Q: The target is a DUF370 domain-containing protein from Bacillales: MYVHLGEDTLVRAIEIIAILDKETVKSSQYMQELLEKKDKDIIPLTKGTFKSIVITENAVYYSPLASGTLKKRSTKPVLQEL

The starting antibody Fv, numbered sequentially along each chain, is: VH: QVQLLESGAELARPGASVKLSCKASGYNFTVGWIQWVRQRPGQGLEWIGAINPSRGSTRYSQKFKGKATLTADTSSSTASMQLSSLASEDSAVYYCARFGIGDDYWGQGTSVTVSS VL: DIQMTQSPSSLSASLGGKVTITCKANQDINGRVAWYQHKPGKGPRLLIYYAVLLHSGISSRFSGSGSGRDYSFSISNLEPEDAATYYCLQTYSSSYTFGGGTKLEIK

A: All structures and binding outcomes here are computational estimates, and none has been measured.

Q: Is predicted binding lower or higher after heavy I101P with light R32N?

A: Far lower, by prediction. In the starting design, heavy I101 in CDR-H3 rests against target L35. Light R32 in CDR-L1 hydrogen-bonds to the backbone of target K37 and K40 and lies against K38 and I42. The candidate has no reliable pose. Proline constrains a loop and asparagine lacks arginine's reach, so either could be responsible.

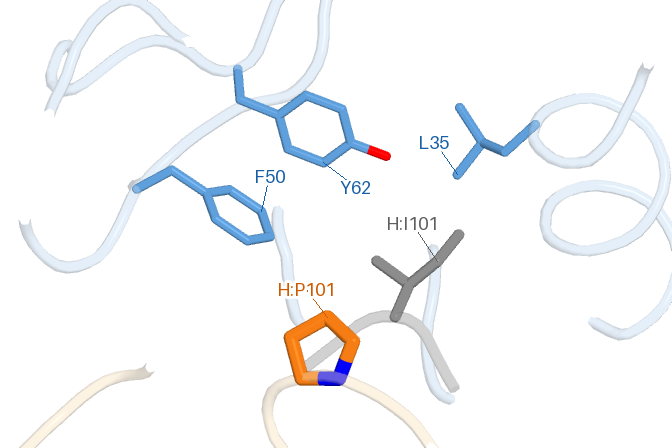
Heavy I101P overlaid on the earlier pose near target L35, F50 and Y62, with the old side chain gray, the new one orange and target residues blue. The close-ups each come from a single predicted structure, whose polar contacts are dashed; the text goes by what most predictions agree on, which may be fewer bonds.

Q: Were the binder to carry light Y50G, how would it fare against the incumbent, the best design so far?

A: Likely worse. Light Y50 in CDR-L2 covers target I42 and Y62, both on strands. With glycine, the complex cannot be placed confidently. This edit stands alone, so the tyrosine matters, probably because its ring buries that hydrophobic patch.

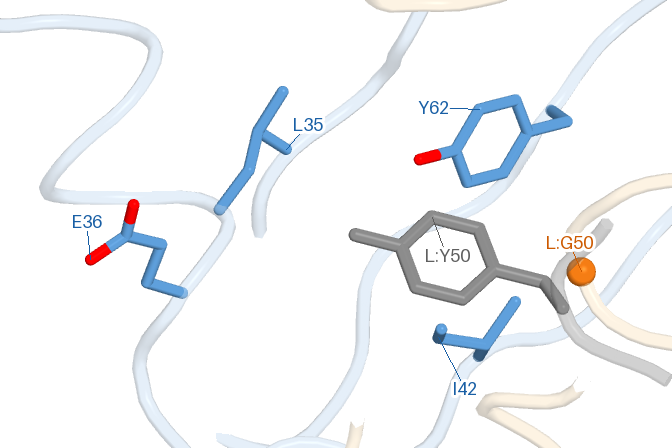
Light Y50G with target L35, E36, I42 and Y62.

Q: Can I make heavy G32A, heavy N52T and light S94R without losing predicted binding?

A: No, predicted binding drops sharply. The backbone of heavy G32 in CDR-H1 hydrogen-bonds to target Q29. Heavy N52 only grazes Q29, as light S94 does target K38. No dependable pose emerges. Arginine near a lysine could be repulsive, but the edits cannot be separated.

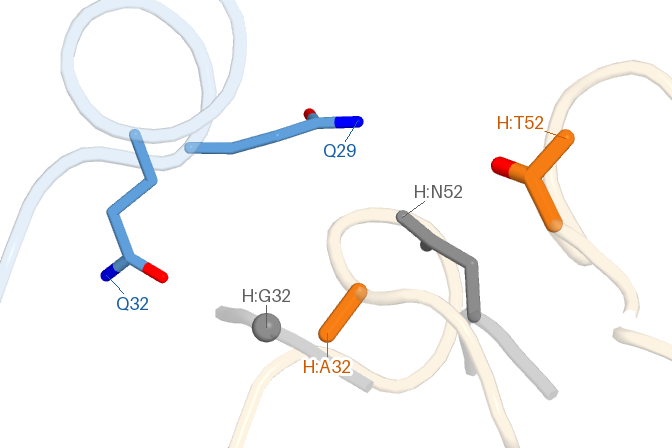
Heavy G32A and N52T with target Q29 and Q32.

Q: Is the candidate with heavy V31P and G32A predicted to be a stronger or weaker binder than the incumbent?

A: Weaker, as modelled, and its pose is uncertain. Heavy V31 sits against target S27 and S28, next to the bond from heavy G32 to target Q29. Proline and alanine both restrict the backbone, which might disturb this part of CDR-H1.

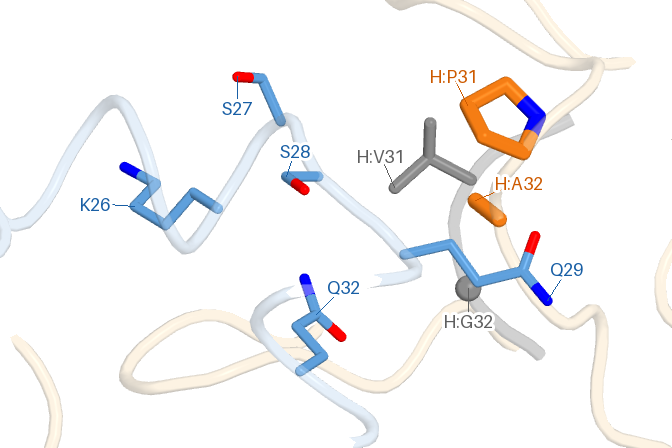
Heavy V31P and G32A with target K26, S27, S28, Q29 and Q32.

Q: How do heavy G102V and light L53K affect the bound state?

A: It is predicted to be greatly destabilised, with no trustworthy pose. Heavy G102 has no lasting target contact, whereas light L53 in CDR-L2 nestles against target P44 and Y62. Lysine would bring charge onto that nonpolar surface, though valine could also distort CDR-H3.

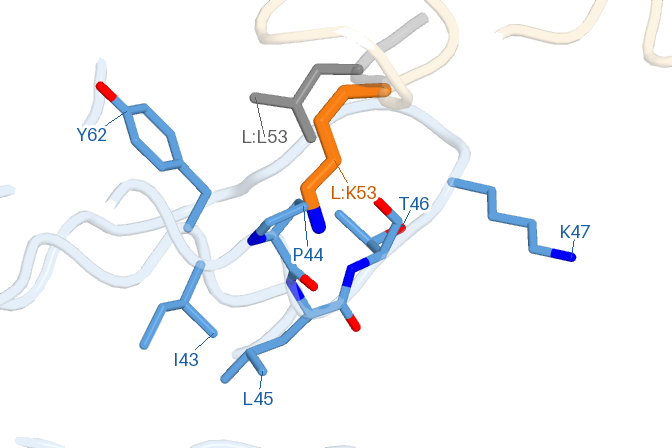
Light L53K overlaid on the earlier pose near target I43, P44, L45, T46, K47 and Y62.

Q: Is weaker binding predicted with light N30K?

A: No, comparable binding is expected. Light N30 in CDR-L1 hydrogen-bonds to the backbone of target K38 and K40, while lysine merely brushes K38. Light Y92 gains a backbone hydrogen bond to target K38, which may compensate. The incumbent stays.

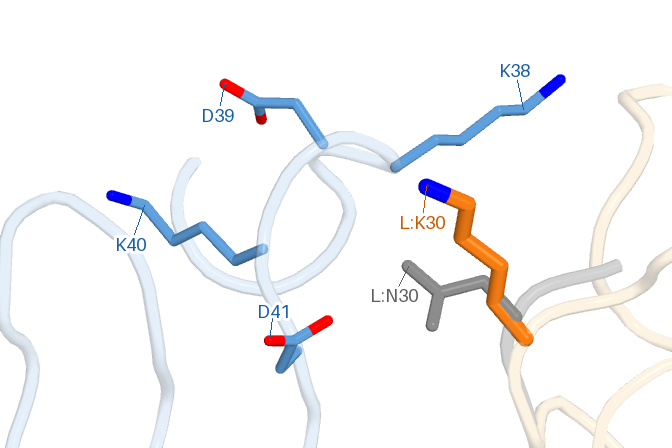
Light N30K with target K38, D39, K40 and D41.

Q: Does computed binding rise or fall after light R32P and S56V?

A: It falls steeply in the prediction, leaving the pose unresolved. Proline cannot supply the hydrogen bonds that light R32 makes to the backbone of target K37 and K40. Light S56 hardly meets target T49, so the arginine is the likelier loss, although it is not isolated.

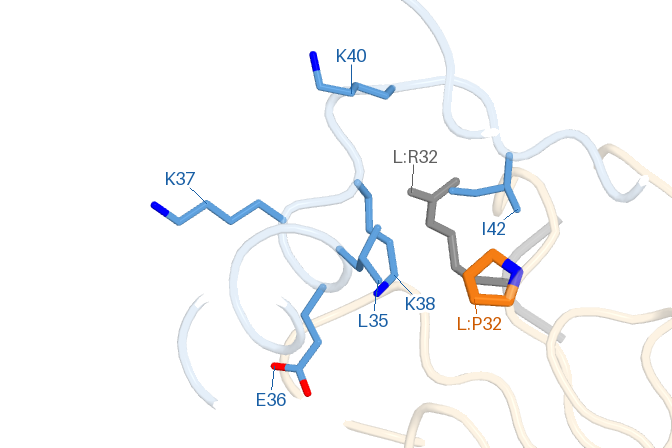
Light R32P with target L35, E36, K37, K38, K40 and I42.

Q: How would heavy N52E, heavy R98G and light S93R fare against the incumbent?

A: Likely worse, with no clear placement. The original residues are all peripheral: heavy N52 skims target Q29, heavy R98 skims K26 and Q32, and light S93 skims K38. Such faint contacts do not explain the decline; altered charge or loop support might.

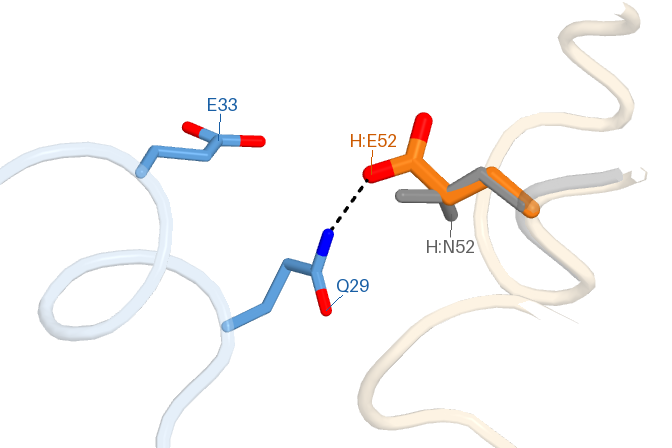
Heavy N52E with target Q29 and E33.

Q: Can I introduce light V52T and L54Y without losing modelled binding?

A: Yes, predicted binding holds steady. In CDR-L2, light V52 leans on target P44, which threonine scarcely reaches. Light L54 only grazes target K47, G48 and T49, whereas tyrosine settles against K47. Heavy I101 also loses target L35. Gains and losses seem to cancel, and neither edit is kept.

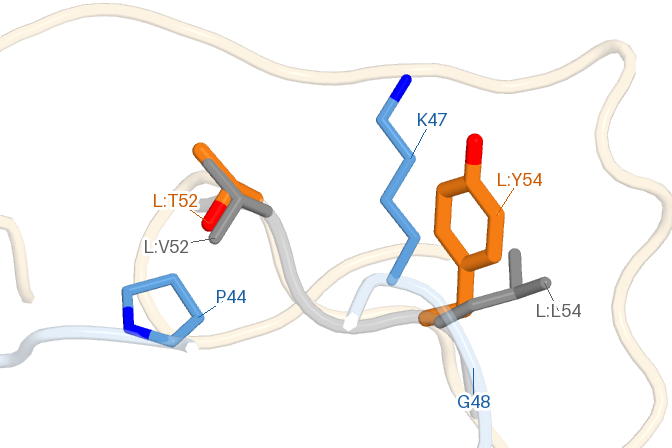
Light L54Y and V52T with target P44, K47 and G48.

Q: Are heavy V31L, heavy G32N and light S56H expected to make a stronger or weaker binder?

A: Neither; it is modelled as about on par. Heavy L31 keeps valine's contacts with target S27 and S28, and adds packing and a backbone hydrogen bond to Q29. Heavy N32 bonds to target Q32 where glycine bonded to Q29. Light H56 gives up serine's faint touch on target T49. Glycine is thus replaceable at heavy 32 in this combination, but the incumbent stays.

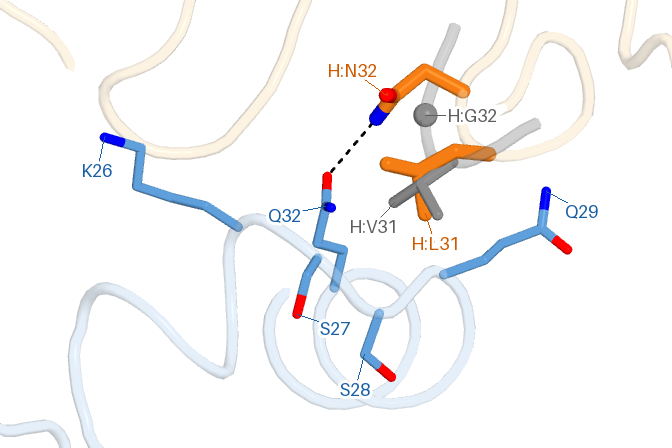
Heavy V31L and G32N with target K26, S27, S28, Q29 and Q32.

Q: What is the impact of heavy G100N on the bound state?

A: It is greatly stabilised in the prediction. Heavy G100 in CDR-H3 makes no persistent contact, but asparagine hydrogen-bonds to target Q32 and the backbone of K26. Its short amide can both donate and accept, which seems to suit this polar, helical site.

Other contacts shift too. Heavy G32 loses its bond to target Q29. Light R32 trades the backbone of target K37 and K40 for that of D39 and I42, and forms a salt bridge with D39. This candidate becomes the incumbent.

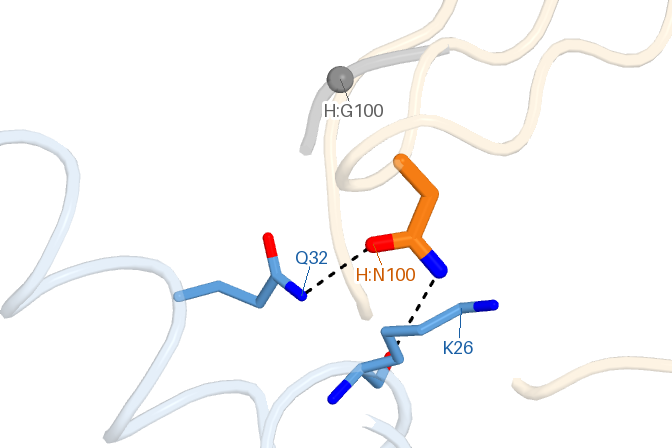
Heavy G100N with target K26 and Q32.

Q: Is weaker binding expected from heavy R55G with light L53R?

A: Yes, much weaker binding is predicted, without a credible pose. Heavy R55 in CDR-H2 forms a salt bridge with target E33, and light L53 now fits among target P44, T46, F50 and Y62. The edits remove a charge partner and put charge into a largely hydrophobic site, and either could be costly.

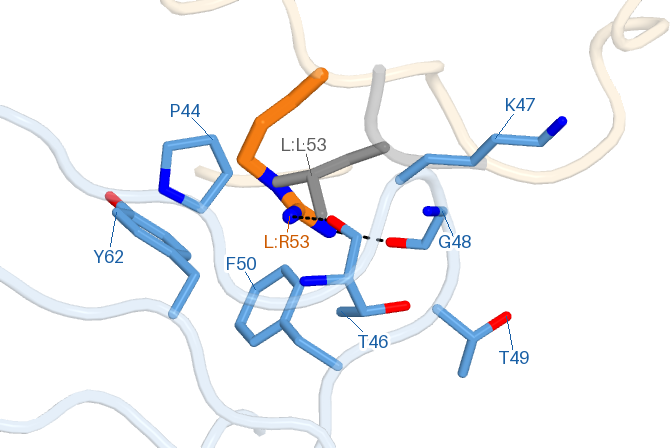
Light L53R with target P44, T46, K47, G48, T49, F50 and Y62.

Q: Is predicted binding lower or higher after light Y50W, L53M and L54F?

A: Far lower, as computed. Tryptophan at light 50 still covers target I42 and Y62 and adds P44, but lacks tyrosine's hydrogen bond to D39. Methionine at light 53 retains target T46 and F50 while losing P44 and Y62. Phenylalanine at light 54 keeps the backbone bond to target G48 but not the packing.

Light V52 also leaves target P44, while heavy N100 gains packing on target K26. CDR-L2 appears to need a particular shape as well as hydrophobicity.

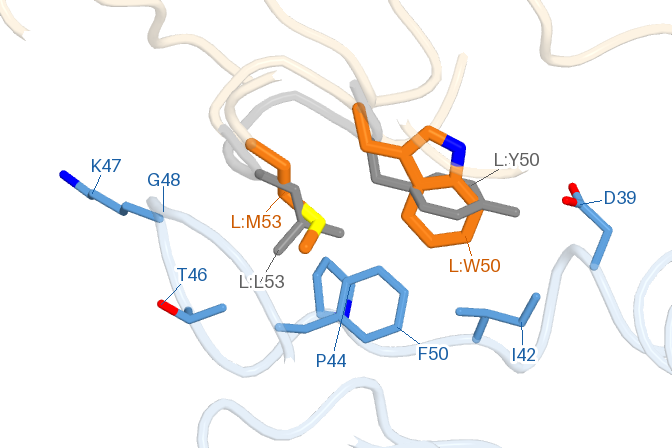
Light L53M and Y50W with target D39, I42, P44, T46, K47, G48 and F50.

Q: With heavy V31T, heavy I101R and light L54D, how would the binder fare?

A: Likely far worse, and no pose is convincing. In the incumbent, heavy V31 meets target S27 and Q29, heavy I101 meets F50, and light L54 lies against G48, bonded backbone to backbone. All the replacements are more polar, so lost nonpolar packing is a plausible shared cause.

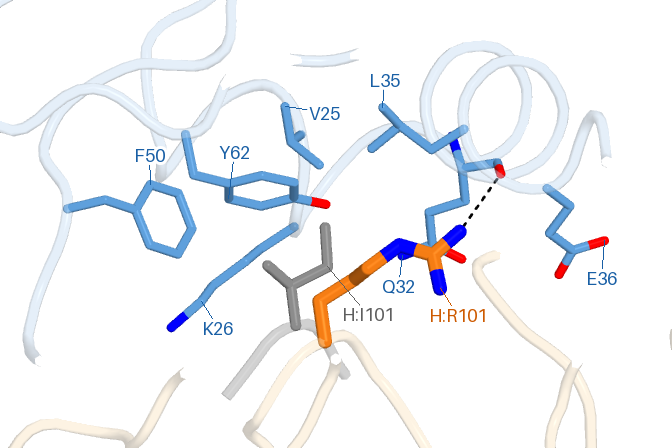
Heavy I101R with target V25, K26, Q32, L35, E36, F50 and Y62.

Q: Can I make light R32Y, L53H and Y92S and keep the computed binding?

A: No, predicted binding drops heavily and the placement is unreliable. Tyrosine cannot reproduce the salt bridge from light R32 to target D39, and histidine is more polar than leucine against target P44, F50 and Y62. Light Y92 has only a glancing contact with target K40. The blame cannot be divided.

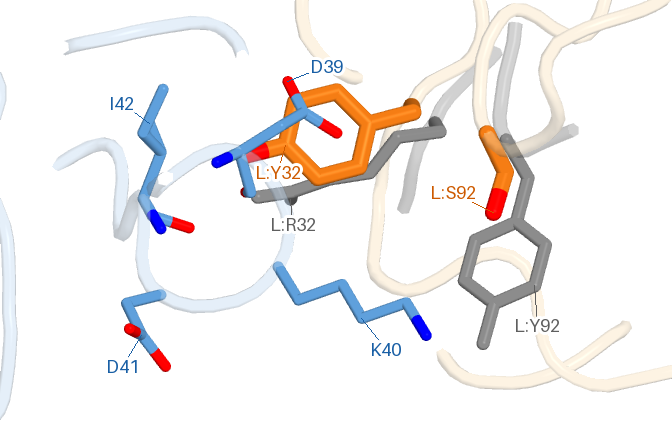
Light R32Y and Y92S overlaid on the earlier pose near target D39, K40, D41 and I42.

Q: Is the candidate with heavy T30S and light H55N modelled as stronger or weaker?

A: Stronger, by prediction, and it becomes the incumbent. Heavy 30 in CDR-H1 just brushes target Q29 before and after, as light 55 in CDR-L2 does target T49. The contacts do not explain the gain, and neither edit can be credited alone.

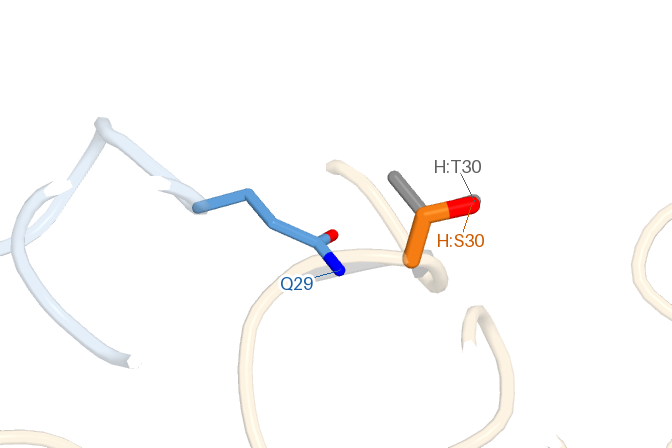
Heavy T30S with target Q29.

Q: What do heavy V31L and light V52R do to the bound state?

A: They are predicted to destabilise it greatly. Heavy L31 touches target S27, S28 and Q29 just as valine does. Light R52 keeps valine's packing on target P44 and K47, adding a salt bridge to E7 and a hydrogen bond to the P44 backbone.

Light R32 gains a bond to the backbone of target K40 as light N30 loses one. Heavy W33 parts from target E36, and heavy I101 from target Q32. These losses may outweigh the attractive new bonds.

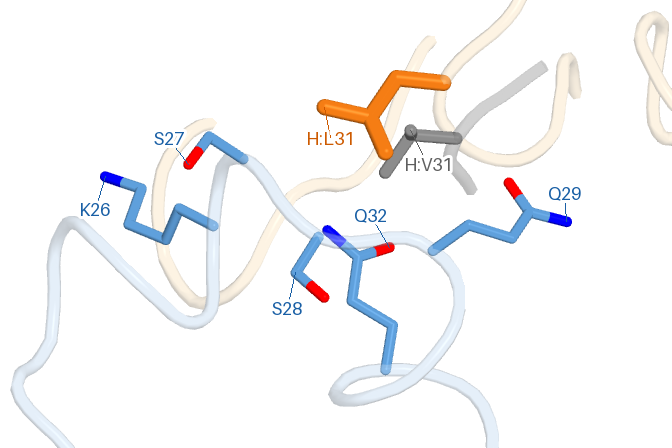
Heavy V31L with target K26, S27, S28, Q29 and Q32.

Q: Is the candidate with heavy V31L, heavy F99W and light V52R predicted to bind less well than the incumbent?

A: No, better binding is expected, and all three edits are kept. Heavy L31 and light R52 make the same contacts as in the previous candidate. Heavy G32 gains a backbone bond to target Q32, and heavy R55 adds packing on target E33 and a salt bridge to E36. Heavy I101 loses packing on target Q32, and heavy D103 on target K26.

Only heavy F99W separates this candidate from the previous one, so it accounts for the reversal in this background. Neither phenylalanine nor tryptophan steadily touches the target, which suggests an indirect effect, perhaps through support of CDR-H3.

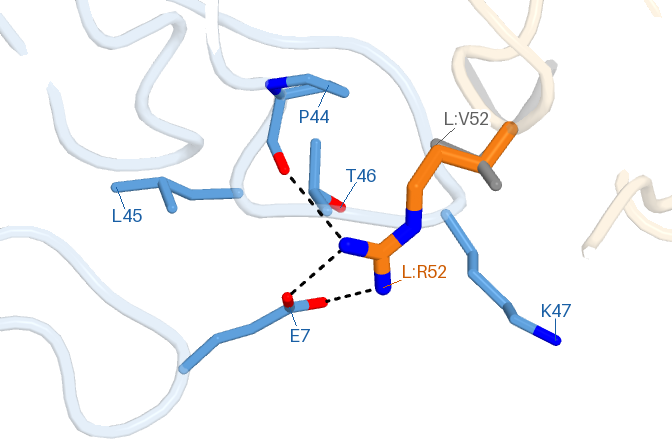
Light V52R with target E7, P44, L45, T46 and K47.

Q: Which design is best overall?

A: The one carrying heavy T30S, V31L, F99W and G100N with light V52R and H55N. It has a confidently modelled interface and is predicted to bind far better than the start: VH: QVQLLESGAELARPGASVKLSCKASGYNFSLGWIQWVRQRPGQGLEWIGAINPSRGSTRYSQKFKGKATLTADTSSSTASMQLSSLASEDSAVYYCARWNIGDDYWGQGTSVTVSS VL: DIQMTQSPSSLSASLGGKVTITCKANQDINGRVAWYQHKPGKGPRLLIYYARLLNSGISSRFSGSGSGRDYSFSISNLEPEDAATYYCLQTYSSSYTFGGGTKLEIK

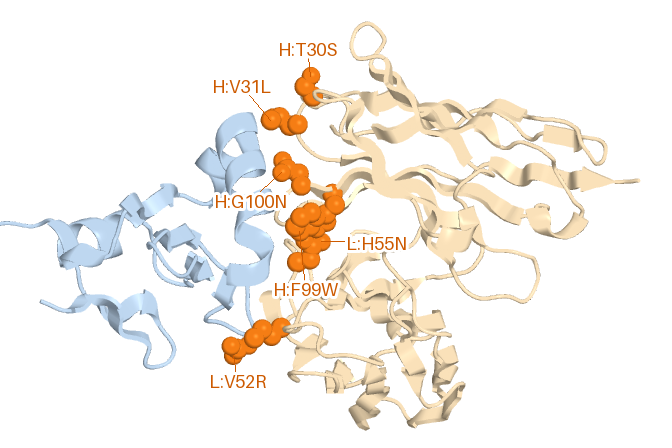
The whole final complex, with the target pale blue, the binder pale orange and side chains that differ from the start as orange spheres.

Q: What does this target want from a binder?

A: On the target's helical surface, the predictions favor polar partners: asparagine at heavy 100 for target Q32 and the K26 backbone, arginine at heavy 55 for E33 and E36, and aspartate at heavy 103 for K26. Light R32 pairs with target D39 and nearby backbone.

Around target I42, P44, F50 and Y62, they favor well-fitted nonpolar contact from light Y49, Y50 and L53 and heavy I101, with light Y50 also bonding to target D39. Leucine at heavy 31 and arginine at light 52, reaching target E7, are favored together only alongside heavy W99.

The predictions argue against stripping the ring from light 50. They also disfavor replacing light R32, light L53 or heavy I101, although those positions change only in combination with others. Light 30 is more forgiving, and a new salt bridge is no guarantee of better predicted binding.